Mutating an antibody Fv against a Bacillota excisionase family DNA binding domain-containing protein

Target sequence: MSVPYINYKQLEEFYTIKGTCELFEMSKSELKAACEKYNVQPRQNEIGVYGFVKYDICRLHNLLYYEGRNHDSDVREEDPWA

Starting Fv, with each chain numbered sequentially: VH: QVQLQESGAEVMKPGASVKISCKATGYSLTRYPLEWVKQRPGHGLEWIGEIKVGNGEQYYNEKFKGKATFTADTSSNTAYMQLSSLTSEDSAVYYCARMPHLEDYWGQGTTLTVSS VL: DIELTQSPATLSVTPGDSVSLSCRASQSIYDFLHWYQQKSHESPRLLIKYATELESGIPSRFSGSGSGTDFTLSINSVETEDFGMYFCQQFMDPLMTFGGGTKLEIK

A model of the two together, with the target as the first chain:
Amino acid sequence: MSVPYINYKQLEEFYTIKGTCELFEMSKSELKAACEKYNVQPRQNEIGVYGFVKYDICRLHNLLYYEGRNHDSDVREEDPWA
Amino acid sequence: QVQLQESGAEVMKPGASVKISCKATGYSLTRYPLEWVKQRPGHGLEWIGEIKVGNGEQYYNEKFKGKATFTADTSSNTAYMQLSSLTSEDSAVYYCARMPHLEDYWGQGTTLTVSS
Amino acid sequence: DIELTQSPATLSVTPGDSVSLSCRASQSIYDFLHWYQQKSHESPRLLIKYATELESGIPSRFSGSGSGTDFTLSINSVETEDFGMYFCQQFMDPLMTFGGGTKLEIK
Repeated sequence: MSVPYINYKQLEEFYTIKGTCELFEMSKSELKAACEKYNVQPRQNEIGVYGFVKYDICRLHNLLYYEGRNHDSDVREEDPWA
Repeated sequence: QVQLQESGAEVMKPGASVKISCKATGYSLTRYPLEWVKQRPGHGLEWIGEIKVGNGEQYYNEKFKGKATFTADTSSNTAYMQLSSLTSEDSAVYYCARMPHLEDYWGQGTTLTVSS
Repeated sequence: DIELTQSPATLSVTPGDSVSLSCRASQSIYDFLHWYQQKSHESPRLLIKYATELESGIPSRFSGSGSGTDFTLSINSVETEDFGMYFCQQFMDPLMTFGGGTKLEIK
């Protein structure tokens, strides 16, 4: 499963873990795995909520977007124009 | 071994259309976004757009909307870019490229000459 | 749109000199900038990822620095194979853009 295209200039400055899952269209377990792979750790905002700052979102998304798919990902099998 | 092989040089008249091919070997085009880039002497490199062959999503530089059209044939693992209504401003070298995550890959370039 | 301005346009040097090439973005792009080398009659080749990360197989005389708007590609002790064009590229804007390039030539 790939992450969707994101316009980085339109991102907020902080996303909760839940918000990041929605943004990347992935589960918490998938997001955790991506974070461990690319060594990106959640941080707390000024009111103690865990999430990711804009830079971490952009960096993690960029790596995931261009990572590619080694296993039979859905992208090849789902072509709405075929 | 990953390779992007483009079609050969083209000489075209103004007003015509041309279709440049980019054949991938060593990986499936459906796995990574593919970029198209224009290079004119004195103008550097310009990003034309991107196709995600696997799901058909396409993103174009506004400057090239209406000029460039991306297609692909997954059975031959080949992407195509069509340039329409050619003018002398379209004379350039055109690259297909796969942007880096681990490594970058570029086609060898297709030289297009539009002469009046 | 994010514009990338490279300077100087041309840099004439003798092999063995050390040089710095500048790329400036019209707005902050964090470290979402790649550097490419293009030799005459060849396709571009990636040198530096994310402003500072040296690509595998690229000689250690190449290094990148900077973040935000000001970026530098440095070549310590230029070798004859280093002459050619150098381009920066940004990925912060959905429309990727390239700088105008710096020509590194022998003097």

All structures and binding effects described here are computed rather than measured.

The first trial, VL F32Y, is predicted to bind far less tightly than the starting design. VL Phe32 lies against target Tyr8, Cys58 and Arg59, and the variant cannot be placed reliably. The site may lack room or a partner for the added hydroxyl.

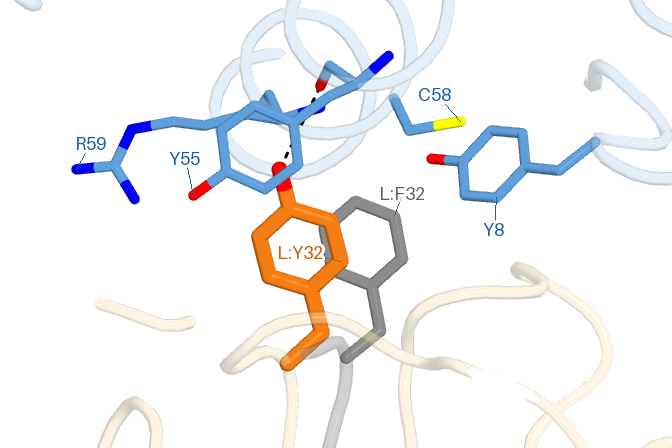
VL F32Y with target Tyr8, Tyr55, Cys58 and Arg59; close-ups show old side chains in gray, new ones in orange and target residues in blue. These views use one predicted model apiece and draw its polar contacts as dashes; the text goes by what most predictions agree on, which may be fewer bonds.

The starting Fv therefore remains the working design, and VH Y32L is predicted to bind about equally well. Leucine keeps the tyrosine's contacts with target Glu67 and Gly68, although VH His101 loses Glu67. An aromatic ring seems dispensable here. The mutation is not kept.

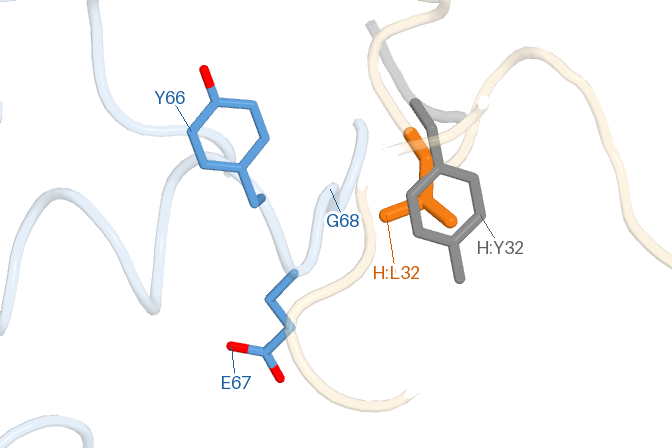
VH Y32L with target Tyr66, Glu67 and Gly68.

With VH R31K and VL Y30G/D93E, predicted binding is much looser. VH Arg31 only grazes the target, whereas VL Tyr30 rests on target Tyr55 and VL Asp93 pairs with target Lys9. Losing the ring or lengthening the acid could be costly, but the variant has no dependable structure to examine.

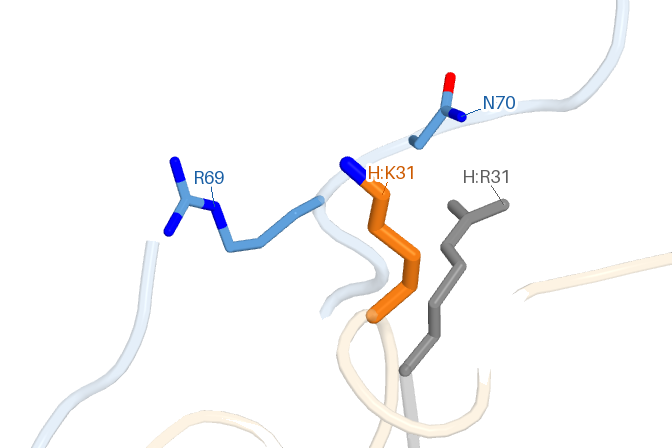
VH R31K with target Arg69 and Asn70.

The variant carrying VH G54S and VL D31N/E53Y is also predicted to bind far less tightly, and its placement is uncertain. VH Gly54 is peripheral, but VL Asp31 and Glu53 both form salt bridges with target Arg59. Neutralizing both partners of this arginine is a plausible cause.

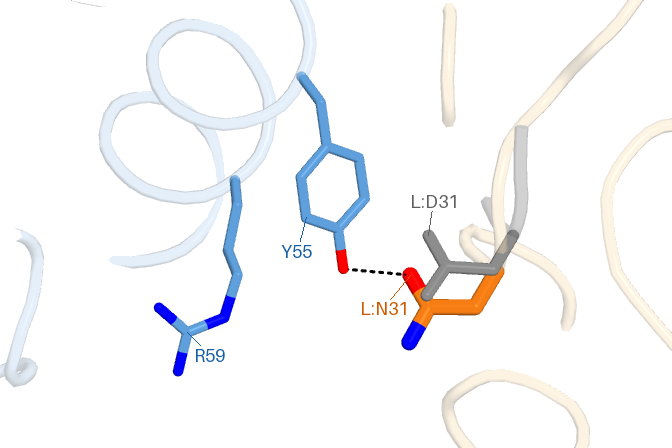
VL D31N with target Tyr55 and Arg59.

Combining VH Y59V with VL Q27E/P94W gives an about equally effective predicted binder. VH Val59 gives up the tyrosine's contact with target Tyr5, while VL Trp94 touches Tyr5 without the proline's backbone hydrogen bond. VL Glu27 gains a salt bridge to target Lys9. Gains and losses may cancel, and the working design stays.

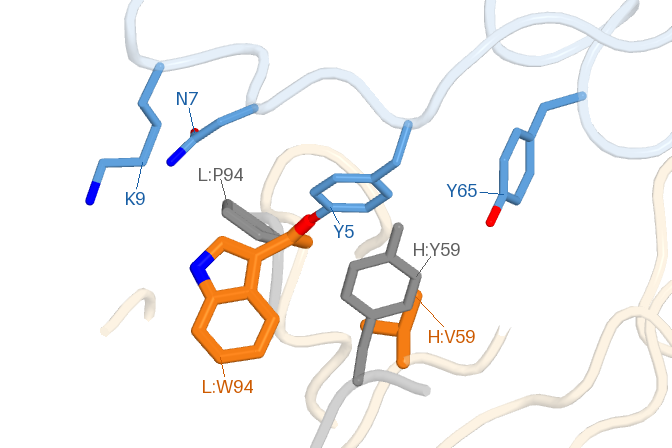
VL P94W and VH Y59V with target Tyr5, Asn7, Lys9 and Tyr65.

With VH R31L/M99L and VL E53Y, the Fv is expected to bind more loosely. The mutations alter a marginal contact at VH Arg31, replace VH Met99 beside target Tyr66, and again remove an acid from target Arg59. The lost charge is a suspect, though no reliable structure supports this.

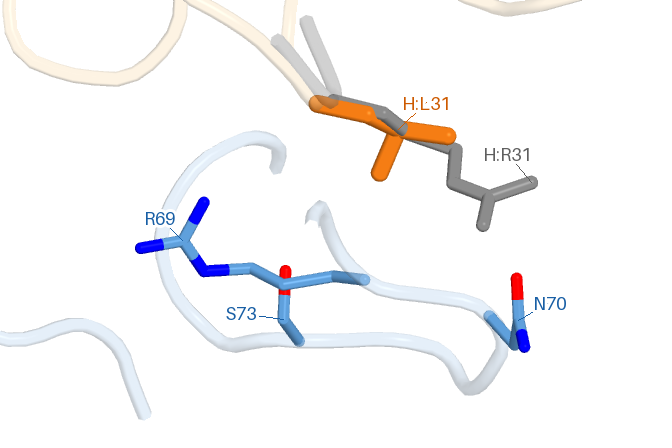
VH R31L, laid onto the earlier design's pose, with target Arg69, Asn70 and Ser73.

The variant with VH P33Y/E50L and VL Y50W is predicted to bind about as tightly as the working design. The Fv shifts, and VH Tyr33 and Glu57 hydrogen-bond to target Tyr65, perhaps compensating for the bond lost with VH Glu50. VL Trp50 still covers target Arg59, Asn62 and Leu63, without the tyrosine's hydrogen bond to Asn62. Nothing is carried forward.

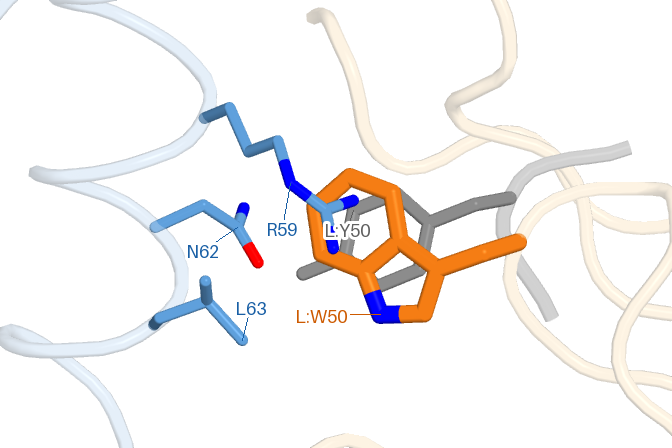
VL Y50W with target Arg59, Asn62 and Leu63.

On its own, VH E50P is a weaker predicted binder. Proline loses the glutamate's hydrogen bond and packing with target Tyr65, and the Fv shifts. Read alongside the previous trial, this suggests that Tyr65 needs a polar partner, although proline may also strain the backbone.

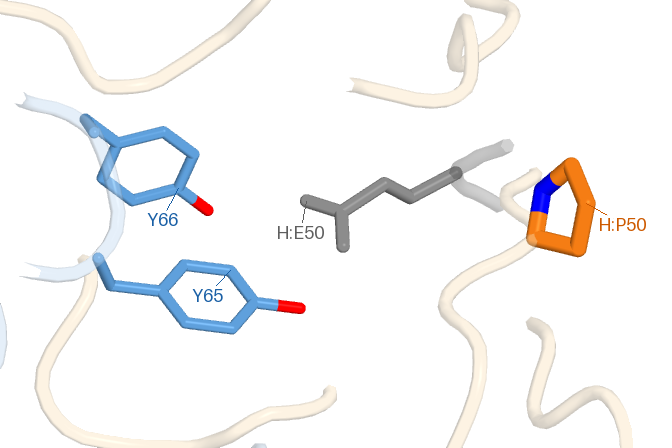
VH E50P with target Tyr65 and Tyr66.

With VH H101P, the Fv is predicted to bind more tightly. In CDR-H3, histidine hydrogen-bonds to target Tyr38 and the Leu63 backbone. Proline gives up these bonds and sits against target Asn62, Leu63 and Tyr66, while VH Leu102 takes over the contact with target Glu67. A compact, rigid ring may suit this largely nonpolar helical patch better. This becomes the working design.

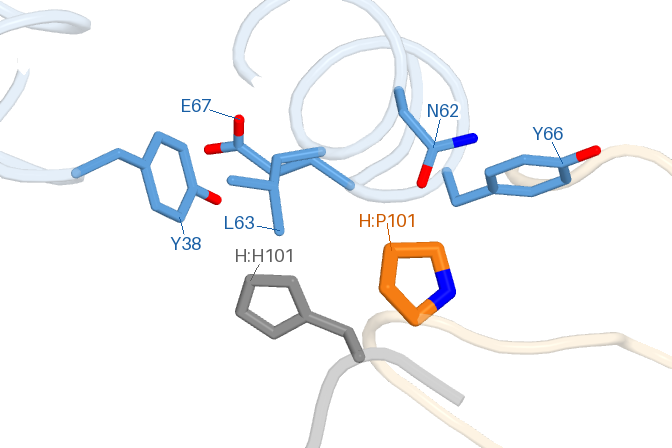
VH H101P with target Tyr38, Asn62, Leu63, Tyr66 and Glu67.

The VL M92Y variant is predicted to bind about as tightly as the new working design and is not kept. Tyrosine preserves the methionine's contact with target Tyr8, reaches target Lys9 and hydrogen-bonds to target Lys54. The added contacts do not explain the unchanged outcome.

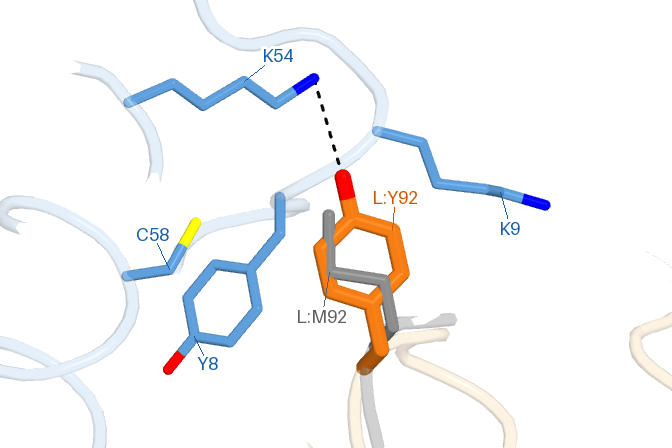
VL M92Y with target Tyr8, Lys9, Lys54 and Cys58.

Combining VH Y32V with VL F32H/D93T gives a much weaker predicted binder, with no trustworthy placement. VH Tyr32 shrinks beside target Glu67, the VL Phe32 ring becomes polar, and VL Asp93 loses the charge that pairs with target Lys9. Their effects cannot be separated.

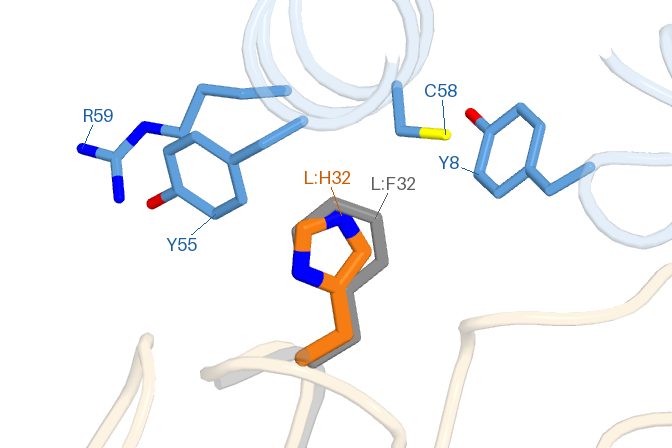
VL F32H, laid onto the earlier design's pose, with target Tyr8, Tyr55, Cys58 and Arg59.

With VH R31N and VL M92Y/P94K, predicted binding is tighter. VH Asn31 keeps a backbone hydrogen bond to target Arg69 and now also nestles against it. VL Lys94 still touches target Tyr5, trading the proline's backbone bond there for a hydrogen bond to target Tyr65. VL Tyr92 repeats its earlier contacts. Because M92Y alone makes little difference, the gain probably involves the other mutations. All three enter the working design.

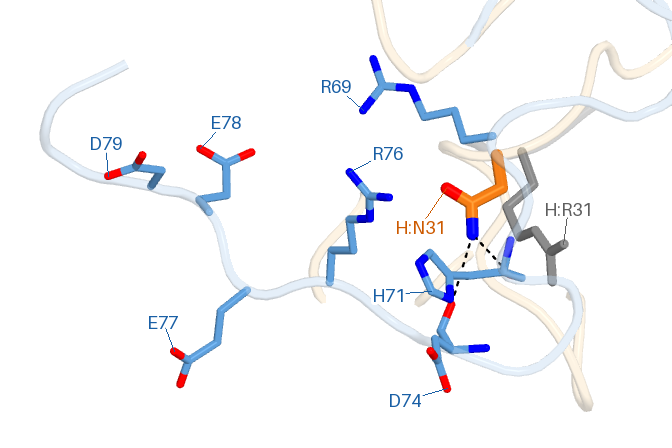
VH R31N with target Arg69, His71, Asp74 and Arg76.

The variant with VH K52R and VL F91S/L95P is predicted to bind less tightly. VH Arg52 stays against target Tyr65 and adds hydrogen bonds to target Ser2 and Val3, while VL Ser91 replaces packing on target Asn62 with hydrogen bonds. Several contacts elsewhere come and go, leaving the decline unexplained. VL Pro95 makes no lasting contact but could distort CDR-L3.

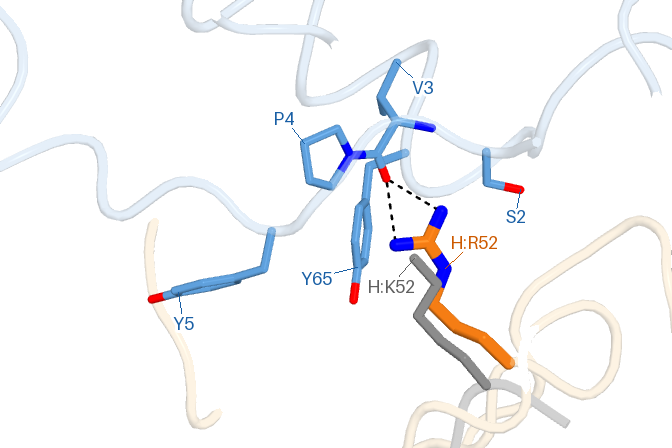
VH K52R with target Ser2, Val3, Pro4, Tyr5 and Tyr65.

Combining VH T30I/E50D with VL F32L gives a far weaker predicted binder. VH position 30 is marginal, but the shorter VH Asp50 scarcely reaches target Tyr65. VL Leu32 retains target Tyr8 while losing Tyr55, Cys58 and Arg59. Both losses may matter, since aspartate lacks the reach of glutamate and leucine the flat face of phenylalanine.

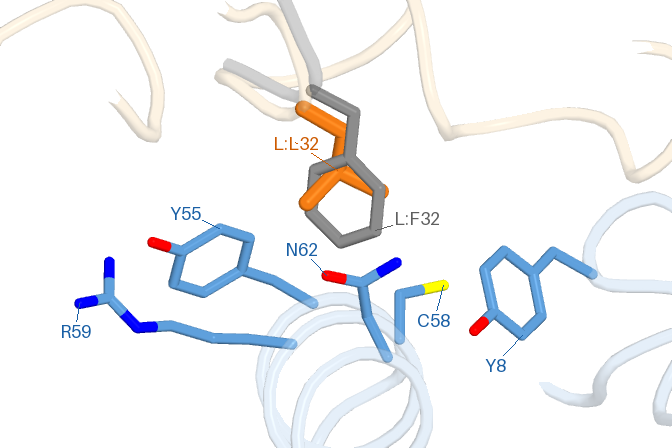
VL F32L with target Tyr8, Tyr55, Cys58, Arg59 and Asn62.

With VH M99L/P100A and VL F91N, the Fv is expected to bind more tightly. The VH positions have little contact with the target before or after. VL Asn91 replaces phenylalanine packing with backbone and side-chain hydrogen bonds to target Asn62, which VL Phe32 and Tyr50 now also touch. VL Asp31 regains its salt bridge to target Arg59. Pairing the amides may help, but serine bonds similarly in a weaker variant, so the VH mutations could contribute. All three join the working design.

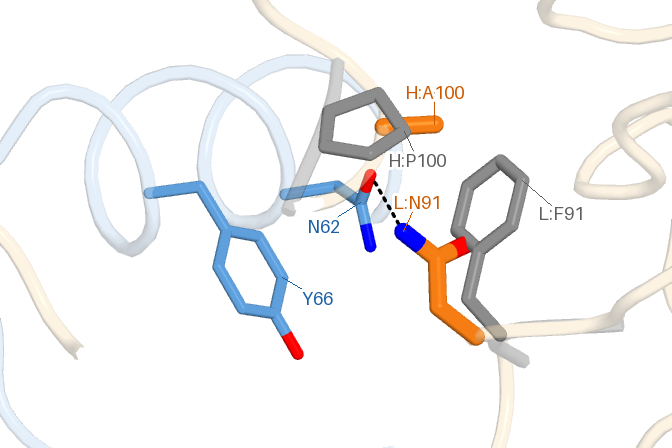
VL F91N and VH P100A with target Asn62 and Tyr66.

The variant with VH N55L and VL N91S/Y92K is predicted to bind far less tightly and cannot be positioned with confidence. VH Asn55 has no steady contact to lose. Shortening VL Asn91 may disturb its bonds to target Asn62, and VL Lys92 replaces a ring on target Tyr8 with a charge that target Lys9 and Lys54 could repel.

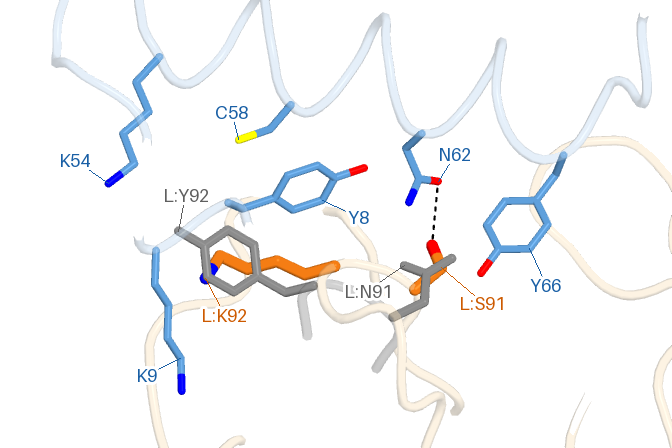
VL N91S/Y92K with target Tyr8, Lys9, Lys54 and Asn62.

As a variant of the working design, VL Q27W/D31L/Y50Q is a much weaker predicted binder. VL Trp27 gains contact with target Lys9, but VL Leu31 can neither hydrogen-bond to target Tyr55 nor pair with target Arg59. VL Gln50 only brushes the helix that tyrosine covers, and the VL Glu53 salt bridge also disappears. Leaving Arg59 without these partners probably contributes.

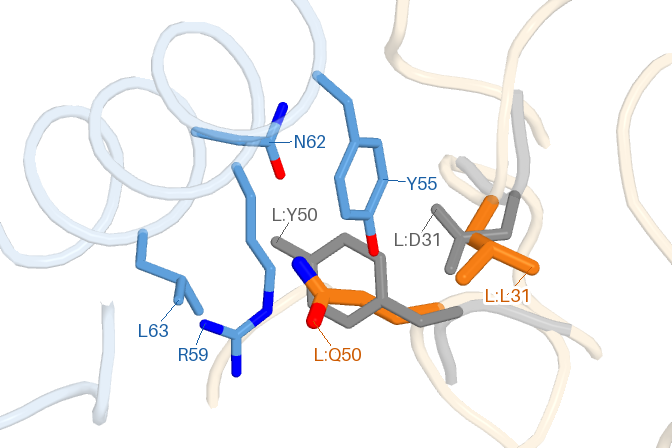
VL Y50Q and D31L with target Tyr55, Arg59, Asn62 and Leu63.

With VH K52V and VL Y30F/K94L, predicted binding is looser. VL Phe30 keeps target Tyr55 and adds Cys58, but VH Val52 largely loses target Tyr65. VL Leu94 touches target Tyr5, Tyr65 and Tyr66 without the lysine's hydrogen bond. The extra nonpolar contact apparently does not make up for the losses at Tyr65.

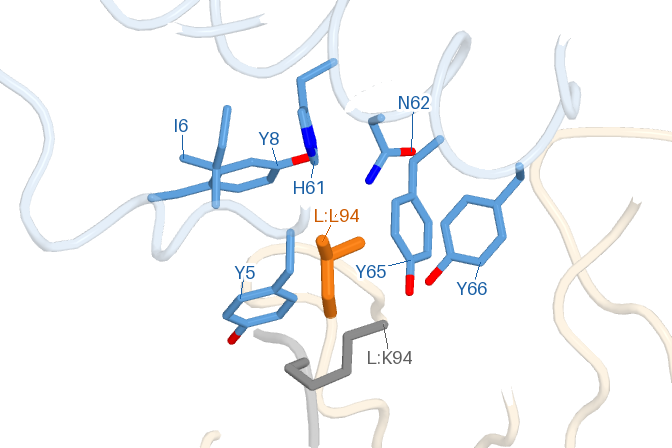
VL K94L with target Tyr5, Asn62, Tyr65 and Tyr66.

The best design overall carries VH R31N/M99L/P100A/H101P and VL F91N/M92Y/P94K, and is predicted to bind far more tightly than the starting Fv.

Final sequence: VH: QVQLQESGAEVMKPGASVKISCKATGYSLTNYPLEWVKQRPGHGLEWIGEIKVGNGEQYYNEKFKGKATFTADTSSNTAYMQLSSLTSEDSAVYYCARLAPLEDYWGQGTTLTVSS VL: DIELTQSPATLSVTPGDSVSLSCRASQSIYDFLHWYQQKSHESPRLLIKYATELESGIPSRFSGSGSGTDFTLSINSVETEDFGMYFCQQNYDKLMTFGGGTKLEIK

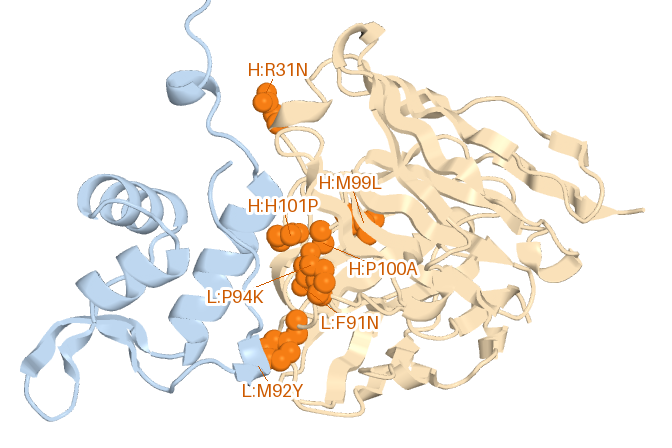
The final complex, with the target in pale blue, the Fv in pale orange and the mutated side chains as orange spheres.

For this target, the predictions favor phenylalanine at VL 32, against target Tyr8, Cys58 and Arg59, and proline at VH 101, against target Leu63 and Tyr66. These are the best-supported choices because single mutations test them. Target Tyr65 appears to want polar partners with enough reach, supplied by VH Glu50 and VL Lys94, with VH Lys52 alongside.

Combined mutations give less certain support for acids at VL 31 and 53 facing target Arg59, aspartate at VL 93 facing target Lys9, and aromatic rings at VL 30 and 50. They also favor asparagine at VL 91 beside target Asn62 and at VH 31 beside target Arg69. VH 32 tolerates leucine, and VL 92 accepts methionine or tyrosine.

The predictions argue against replacing VL Phe32, even with tyrosine, putting proline at VH 50, stripping the acids from target Arg59, or placing a positive charge near target Lys9 and Lys54. Added hydrogen bonds alone are a poor guide, since a variant can gain them without improving, or lose them and be predicted to bind more tightly.